A binder for this site on a winged helix DNA-binding domain-containing protein from Streptomycetaceae faces a chemically mixed surface. Arginines and aspartates lie among aromatic and small polar side chains, and any charge that is buried needs a partner to replace the water it loses.

Target sequence: MNGLDPILHQPTRLTVLAFLSGCQEAEFSVVRDYCQVSDSVLSKTAAGLEAAGHLRARKGYVGKRPRTWLSATPQGRAALAAHLAALQRLVATAEAAGSASGRASDAVSGAEPEPGSAGADG

Starting antibody Fv: VH: QVQLVQSGAEVKKPGASVKVSCKASGYTFTKYAMHWVRQAPGQGLEWMGRIFPLTGVTKYAPRLQDRVTMTRDTSTSTVYMELSSLRSEDTAVYYCARDFSDESGYWGQGTTVTVSS VL: DVVMTQSPLSLPVTLGQPASISCKSSQSLYSEYYGTDLNWFQQRPGQSPRRLIYEVDSLASGVPDRFSGSGSGTDFTLKISRVEAEDVGVYYCMQTSGLNYTFGQGTRLEIK

A model of the two together, with the target as the first chain:
């Protein structure tokens, strides 16, 4: 994938890392609620990101209760930024190619391009 | 000091909409989810949903999801709850409450919404 | 959704005596990642709710130690060792382990 990070090319992984990049650290349950996934799905997602070096899980206790905290690593923040830049580039390249295929209104060949109307974006 | 200050009481007719505001101060607004909880007269508490102010991502209680909309304005540190197609059963006190994930428990003062014909 | 069932729904109590409120969930609230997210709230007449207990048995800030919580899995209890006049109100359990949060129906505590 042209500059896309295969680790981050999964919606839940991307969402988790993006959320954690906006904070210093978050409890597992806060991340679960934000991402709207089960404990099992979040655990597997966090393990994949941790194996890639993008996420750190810190386990401990508050009193007698287990607690898991999640954070994005500096590498994970950089990987997210690079992945987002690659997505933006992909969209810009596709838009340029689409515009060129649609023929600019200044083309001198036999067909006059139709004037575009301002369409509603969805 | 953390404060959640809600807009004033509303009287509405059935079929109308209401939009209640909750202005937060004394903490980093985007760091904590905000919840809405309502209480009909003489009844218990009902969780309506939550919004994450950083992104605007929401989760609504299934019973209300087709009528409730939660939004926020980060420039004013304010969350909004809008309930449409009002019914007399929607007569309640509406509370905002900051995230339940830590030991703190901050609630707004409540906003009475009365739906009567 | 996780259903939270409180008993009793009405609890008249003599001043200075103990009180006990039960809350049962339709499924286990335990998680290996964050323990058990079971809360107790008090609502005094005319006031916003106030958190008394979080994580089953942890007292919230400013809550007197005559309040205590206990339980595990699906069965939870709030206790007041000696009821005082200021304890009049409605008590709610609430779970935050599921994606949708749910309250018990409430227990009205009254002084006889």
């Amino acid at each position: 994938m042209n500059g896309l990070d295969p680790i981050l090319h999964q919606p839940t992984r991307l969402t988790v890392l993006a959320f954690l990049s906006g904070c210093q650290e978050a409890e597992f349950s806060v991340v679960r609620d934000y991402c709207q996934v089960s404990d099992s799905v979040l655990s597997k997602t966090a393990a994949g990101l941790e194996a890639a070096g993008h996420l750190r899980a810190r386990k401990g206790y508050v009193g007698k209760r287990p607690r898991t905290w999640l954070s994005a690593t500096p590498q994970g923040r950089a990987a997210l930024a690079a992945h987002l830049a690659a997505l933006q580039r992909l969209v810009a390249t596709a838009e340029a190619a689409g515009s060129a295929s649609g023929r600019a209104s200044d083309a001198v060949s036999g067909a006059e391009p139709e004037p575009g109307s301002a369409g509603a974006d969805g | 000091q953390v404060q959640l200050v809600q807009s004033g009481a509303e009287v509405k007719k059935p079929g109308a909409s209401v939009k209640v505001s909750c202005k937060a101060s004394g903490y980093t607004f985007t760091k904590y989810a905000m919840h809405w909880v309502r209480q009909a007269p003489g009844q218990g508490l009902e969780w309506m949903g939550r919004i994450f102010p950083l992104t605007g991502v929401t989760k609504y209680a299934p019973r209300l999801q087709d009528r409730v909309t939660m939004t926020r304005d980060t420039s004013t540190s304010t969350v909004y709850m809008e309930l449409s197609s009002l019914r007399s059963e929607d007569t309640a006190v509406y509370y905002c409450a900051r995230d339940f994930s830590d030991e703190s428990g901050y609630w707004g003062q409540g906003t009475t919404v009365t739906v009567s014909s | 959704d996780v259903v939270m069932t409180q008993s009793p729904l009405s609890l008249p109590v003599t001043l200075g005596q103990p009180a006990s409120i039960s809350c049962k969930s339709s499924q286990s609230l335990y998680s290996e990642y964050y323990g058990t997210d079971l809360n107790w709230f008090q609502q005094r007449p005319g006031q916003s709710p106030r958190r008394l207990i979080y994580e089953v048995d942890s007292l919230a800030s400013g809550v007197p130690d005559r309040f205590s919580g206990s339980g595990s899995g699906t069965d939870f209890t709030l206790k007041i060792s000696r009821v005082e006049a200021e304890d009049v109100g409605v008590y709610y359990c609430m779970q935050t382990s599921g994606l949708n949060y749910t309250f018990g129906q409430g227990t009205r505590l009254e002084i006889k």

All structures and outcomes here are computed from predicted interfaces rather than measured. HC and LC denote the binder's heavy and light chains, and numbering is sequential along each chain. Each round compares a variant with the reference, the best design so far.

Round 1 changes LC serine 31 to glycine in CDR-L1, where the serine hydrogen-bonds to target Asp39. With glycine in place, the binder is predicted to underperform the reference. No reliable bound structure emerges, but loss of the hydroxyl and a more flexible loop are plausible causes.

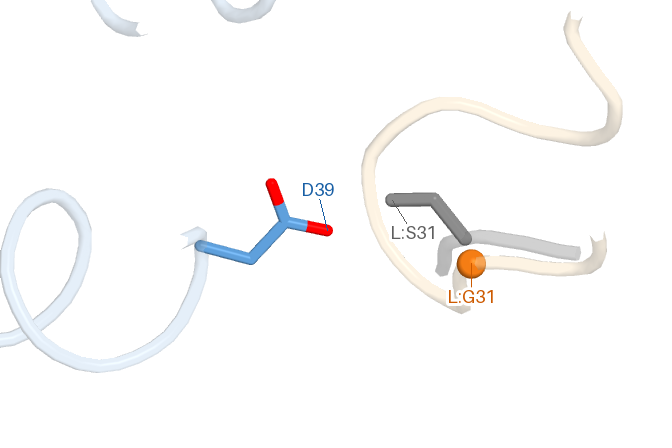
LC serine 31 to glycine, overlaid on the reference pose near target Asp39, with the old residue gray, the new one orange and the target blue. These views use one predicted model apiece and draw its polar contacts as dashes; the discussion ignores those that don't recur across predictions.

Round 2 changes LC tyrosine 34 to proline. This CDR-L1 tyrosine packs against target Phe28, Ser29, Arg32 and Asp39, hydrogen-bonds to the latter two, and bonds through its backbone to target Arg67. We would call proline a predicted loss for binding. Its placement is uncertain, but proline lacks the aromatic ring, hydroxyl and backbone NH that probably sustain this network.

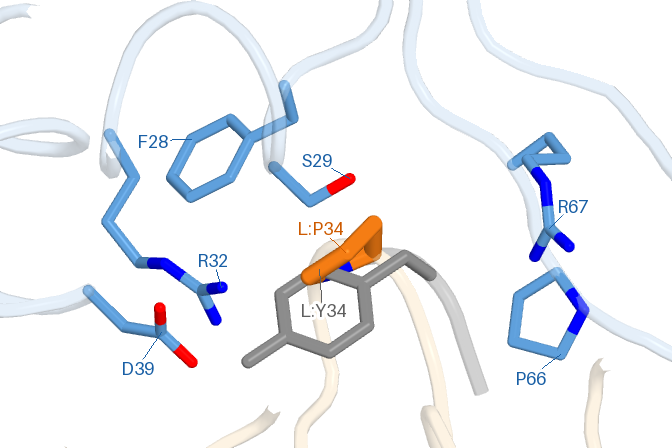
LC tyrosine 34 to proline, overlaid on the reference pose with target Phe28, Ser29, Arg32 and Asp39.

Round 3 combines LC glycine 35 to methionine with LC serine 97 to aspartate. The glycine grazes target Pro66 and Arg67, while the serine, in CDR-L3, makes a backbone hydrogen bond to target Arg32. The model estimates that the pair diminishes binding. Without a dependable pose, neither substitution can be singled out, although a negative charge near an arginine is evidently no guarantee of a gain.

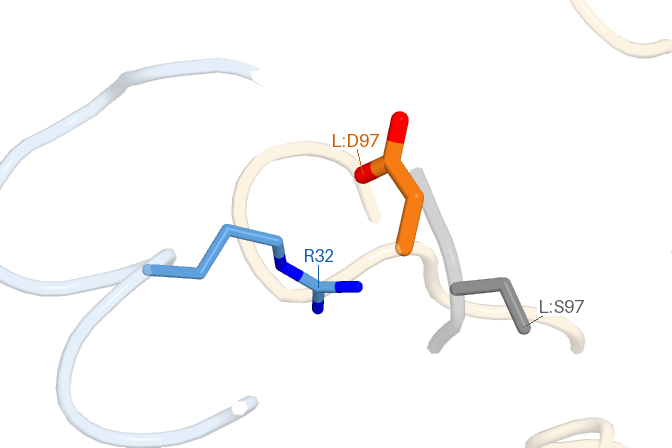
LC serine 97 to aspartate, overlaid on the reference pose beside target Arg32.

Round 4 changes LC serine 31 to tyrosine and LC tyrosine 33 to phenylalanine. The serine bonds to target Asp39. LC Tyr33 lies against target Phe28 and Ser43, hydrogen-bonds to that serine, and pairs backbone to backbone with target Thr68. In the prediction, the combination seems unfavorable to binding. The new contacts are unresolved, and either crowding at LC position 31 or the missing hydroxyl at position 33 could contribute.

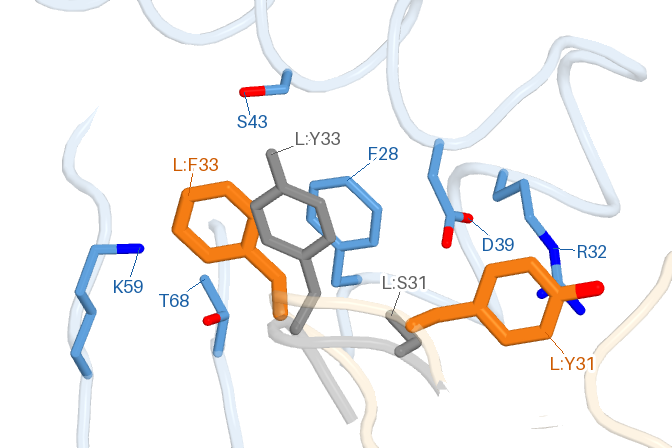
LC serine 31 to tyrosine and tyrosine 33 to phenylalanine, overlaid on the reference pose near target Phe28, Asp39, Ser43 and Thr68.

Round 5 changes LC glycine 35 to isoleucine, where CDR-L1 brushes target Pro66 and Arg67. One would expect this variant to bind more weakly than the reference. It cannot be placed with confidence. Both larger residues tried here occur in poorer variants, suggesting that the loop needs glycine's small size or backbone freedom.

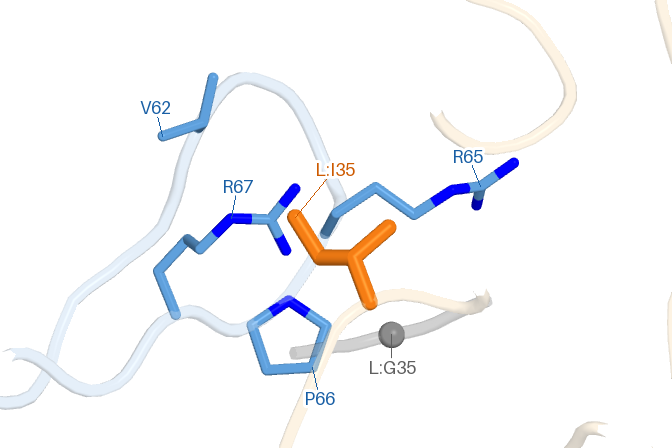
LC glycine 35 to isoleucine, overlaid on the reference pose near target Arg65, Pro66 and Arg67.

Round 6 changes HC threonine 55 to isoleucine in CDR-H2, where the threonine rests against target Tyr34. With isoleucine introduced, predicted affinity rises, and this variant replaces the starting design as the reference. The isoleucine touches the same tyrosine, so the contacts alone do not explain the gain. A side chain that meets this ring may fit better without a hydroxyl to desolvate.

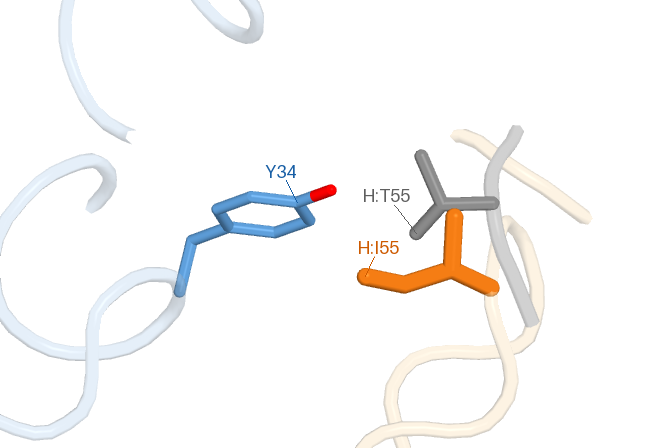
HC threonine 55 to isoleucine beside target Tyr34.

Round 7 pairs LC tyrosine 33 to isoleucine with LC aspartate 57 to tryptophan. The tyrosine contacts target Phe28, Ser43 and Thr68, and the CDR-L2 aspartate forms a salt bridge with target Arg65. With both in place, the modelled binder appears to fall far short of the reference. No trustworthy pose results. Removing a flat ring and a charge pair together probably weakens both patches, though their shares are unknown.

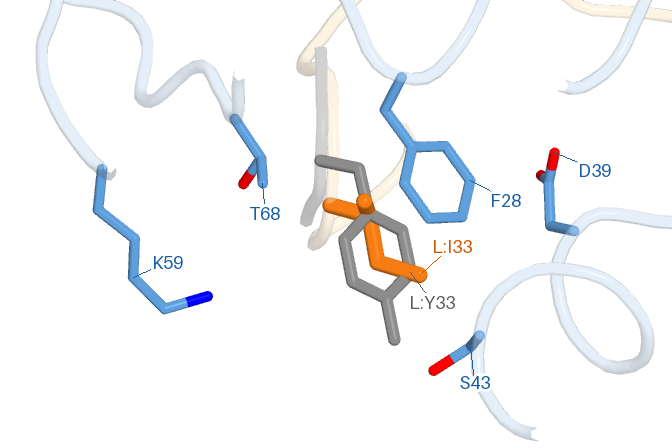
LC tyrosine 33 to isoleucine with target Phe28, Ser43 and Thr68.

Round 8 changes LC aspartate 37 to threonine, at a CDR-L1 position that only skims target Ser29. We would call the substitution neutral for predicted binding, and it is not carried forward. The threonine makes no persistent target contact, consistent with a peripheral position.

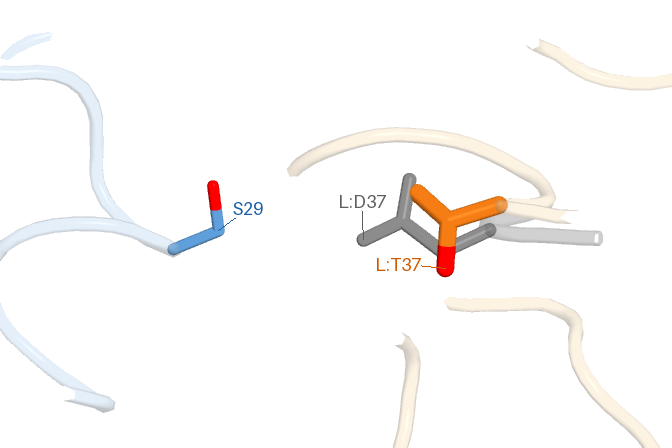
LC aspartate 37 to threonine near target Ser29.

Round 9 changes HC arginine 50 to asparagine and HC threonine 58 to tyrosine, both in CDR-H2. The arginine lies against target Asp33, and the threonine backbone hydrogen-bonds to target Gln36. The model estimates that binding is reduced. The asparagine has no stable target contact, the tyrosine only grazes target Gln36, and HC Phe52 loses its packing against target Asp33. Withdrawing a long, positive side chain from that aspartate is a likely cost, but is not tested alone.

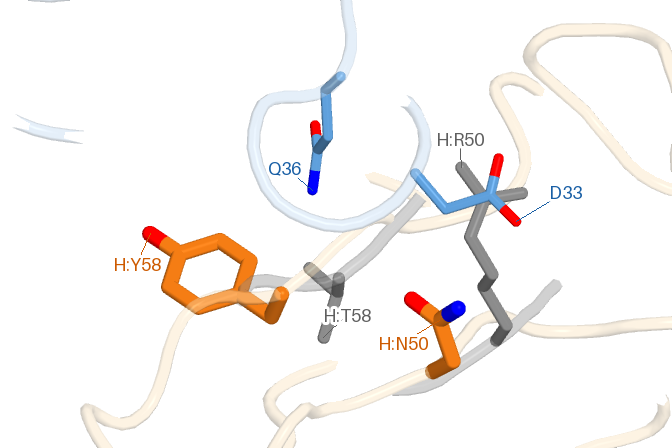
HC arginine 50 to asparagine and threonine 58 to tyrosine with target Asp33 and Gln36.

Round 10 changes LC tyrosine 34 to asparagine, replacing the residue that engages target Phe28, Ser29, Arg32, Asp39 and Arg67. In the reference background, this seems strongly unfavorable to predicted binding. The bound geometry is uncertain. Taken with proline, the result suggests that hydrogen-bonding ability is insufficient without the reach and packing surface of the ring.

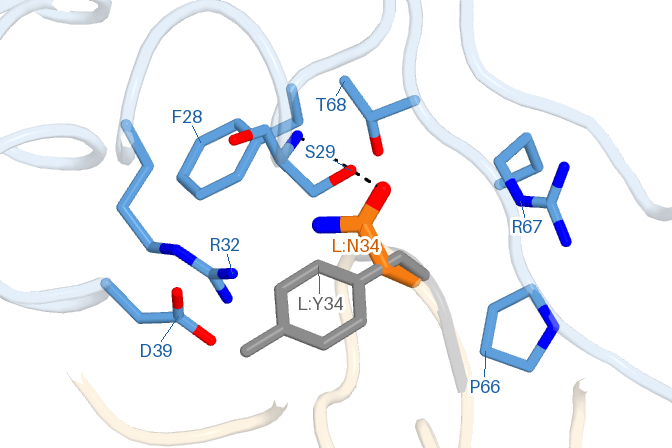
LC tyrosine 34 to asparagine among target Phe28, Ser29, Arg32, Asp39 and Arg67.

Round 11 combines HC isoleucine 55 to lysine with LC tyrosine 33 to methionine. The isoleucine meets target Tyr34, while the LC tyrosine meets target Phe28, Ser43 and Thr68. One would expect weaker binding from this variant than from the reference. It yields no convincing pose. Both new side chains are flexible and may be costly to hold in place, but their effects cannot be separated.

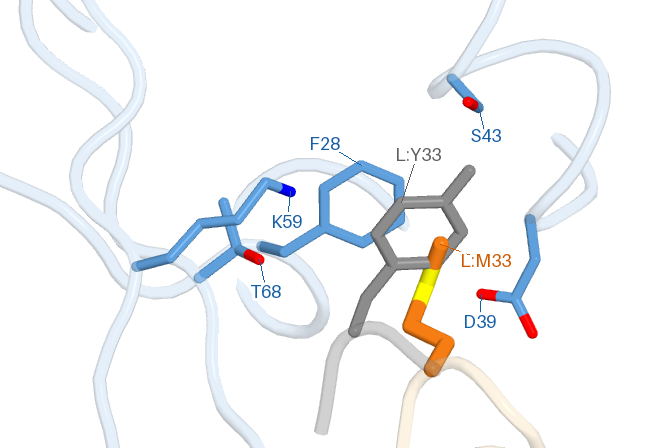
LC tyrosine 33 to methionine with target Phe28, Ser43 and Thr68.

Round 12 changes HC serine 101 to leucine in CDR-H3, where the serine scarcely reaches target Val30. With leucine introduced, computed affinity rises, and the variant becomes the reference. The leucine packs against target Ser29 and Val30, probably covering a part of the helix that the small, polar serine leaves open.

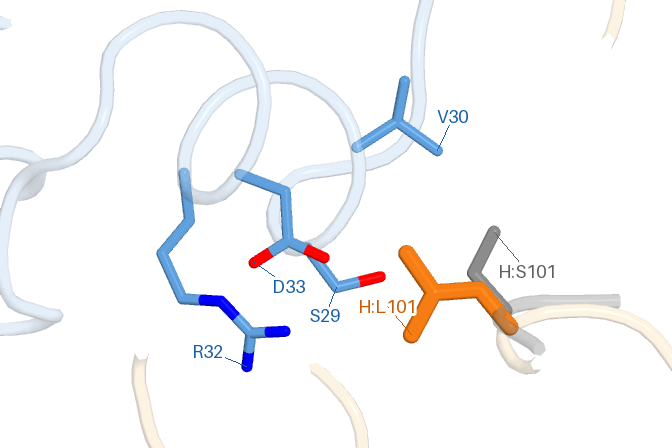
HC serine 101 to leucine with target Ser29, Val30, Arg32 and Asp33.

Round 13 changes HC phenylalanine 52 to leucine in CDR-H2, where the ring spans target Asp33 and Tyr34. With this leucine in place, the binder is predicted to underperform the reference by a wide margin. It keeps only the contact with target Tyr34, and HC Leu101 loses its packing against target Val30. The broad ring therefore seems to help seat the neighboring loop, a role that hydrophobicity alone does not fill.

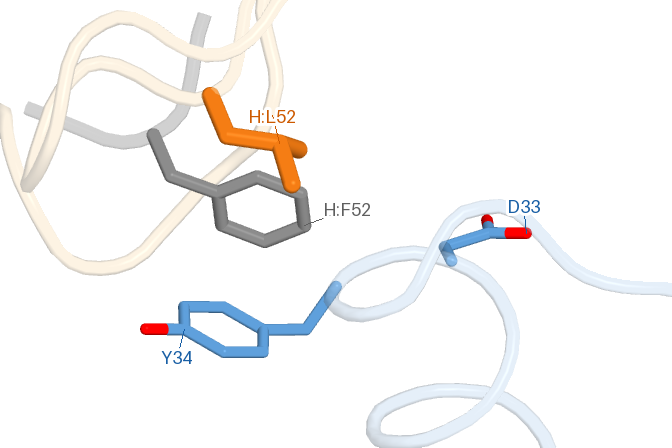
HC phenylalanine 52 to leucine beside target Asp33 and Tyr34.

Round 14 combines HC isoleucine 55 to glycine with LC tyrosine 33 to histidine. The isoleucine rests on target Tyr34, and the LC tyrosine contacts target Phe28, Ser43 and Thr68. We would call the pair a predicted gain for binding, and both substitutions are retained. The glycine hardly contacts target Tyr34. The histidine gives up target Ser43, but keeps the other packing and the backbone pairing, and adds a hydrogen bond to target Thr68. Its compact polar ring may explain the gain, or glycine may relax CDR-H2, since neither is tested alone.

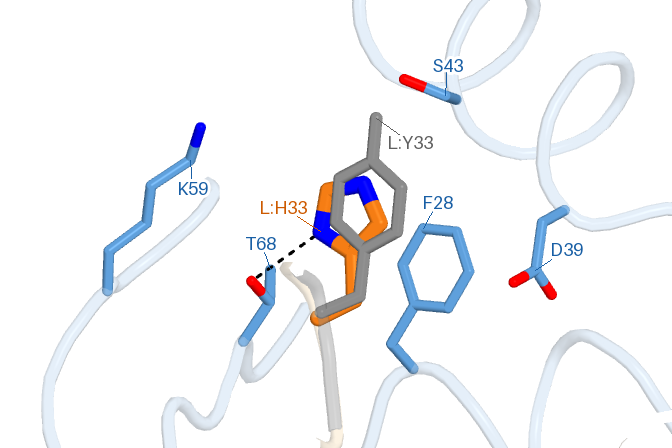
LC tyrosine 33 to histidine with target Phe28, Ser43 and Thr68.

The round 14 variant is the best overall, with predicted binding far better than that of the starting design. It differs from the start by HC threonine 55 to glycine, HC serine 101 to leucine and LC tyrosine 33 to histidine, and its interface is modelled with confidence.

Final sequence: VH: QVQLVQSGAEVKKPGASVKVSCKASGYTFTKYAMHWVRQAPGQGLEWMGRIFPLGGVTKYAPRLQDRVTMTRDTSTSTVYMELSSLRSEDTAVYYCARDFLDESGYWGQGTTVTVSS VL: DVVMTQSPLSLPVTLGQPASISCKSSQSLYSEHYGTDLNWFQQRPGQSPRRLIYEVDSLASGVPDRFSGSGSGTDFTLKISRVEAEDVGVYYCMQTSGLNYTFGQGTRLEIK

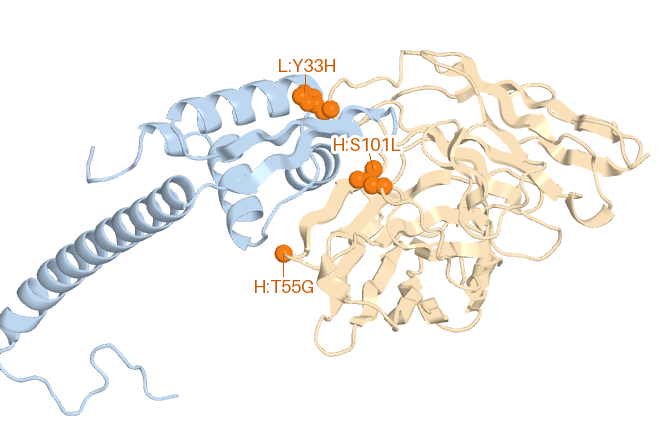
The whole final complex, with the target pale blue, the binder pale orange and the side chains that differ from the start as orange spheres.

The predictions favor a binder that lays rings against this target and surrounds them with polar partners. The clearest requirements are tyrosine at LC position 34, for packing and hydrogen bonds around target Arg32 and Asp39, and phenylalanine at HC position 52, across target Asp33 and Tyr34. They also favor nonpolar leucine at HC position 101, a small hydroxyl-bearing residue at LC position 31 and glycine at LC position 35. Isoleucine improves on threonine at HC position 55, while glycine there and histidine at LC position 33 are supported only as a pair.

In the final model, HC Arg50 pairs with target Asp33, LC Glu55 with target Arg65 and Arg67, and LC Asp57 with target Arg65, while the CDR-L3 backbone holds target Arg32. No single substitution tests these contacts, but keeping them is the cautious choice. The predictions argue against replacing the anchoring rings with smaller side chains, adding bulk at LC position 35, or making combined changes that strip the target's charges of their partners.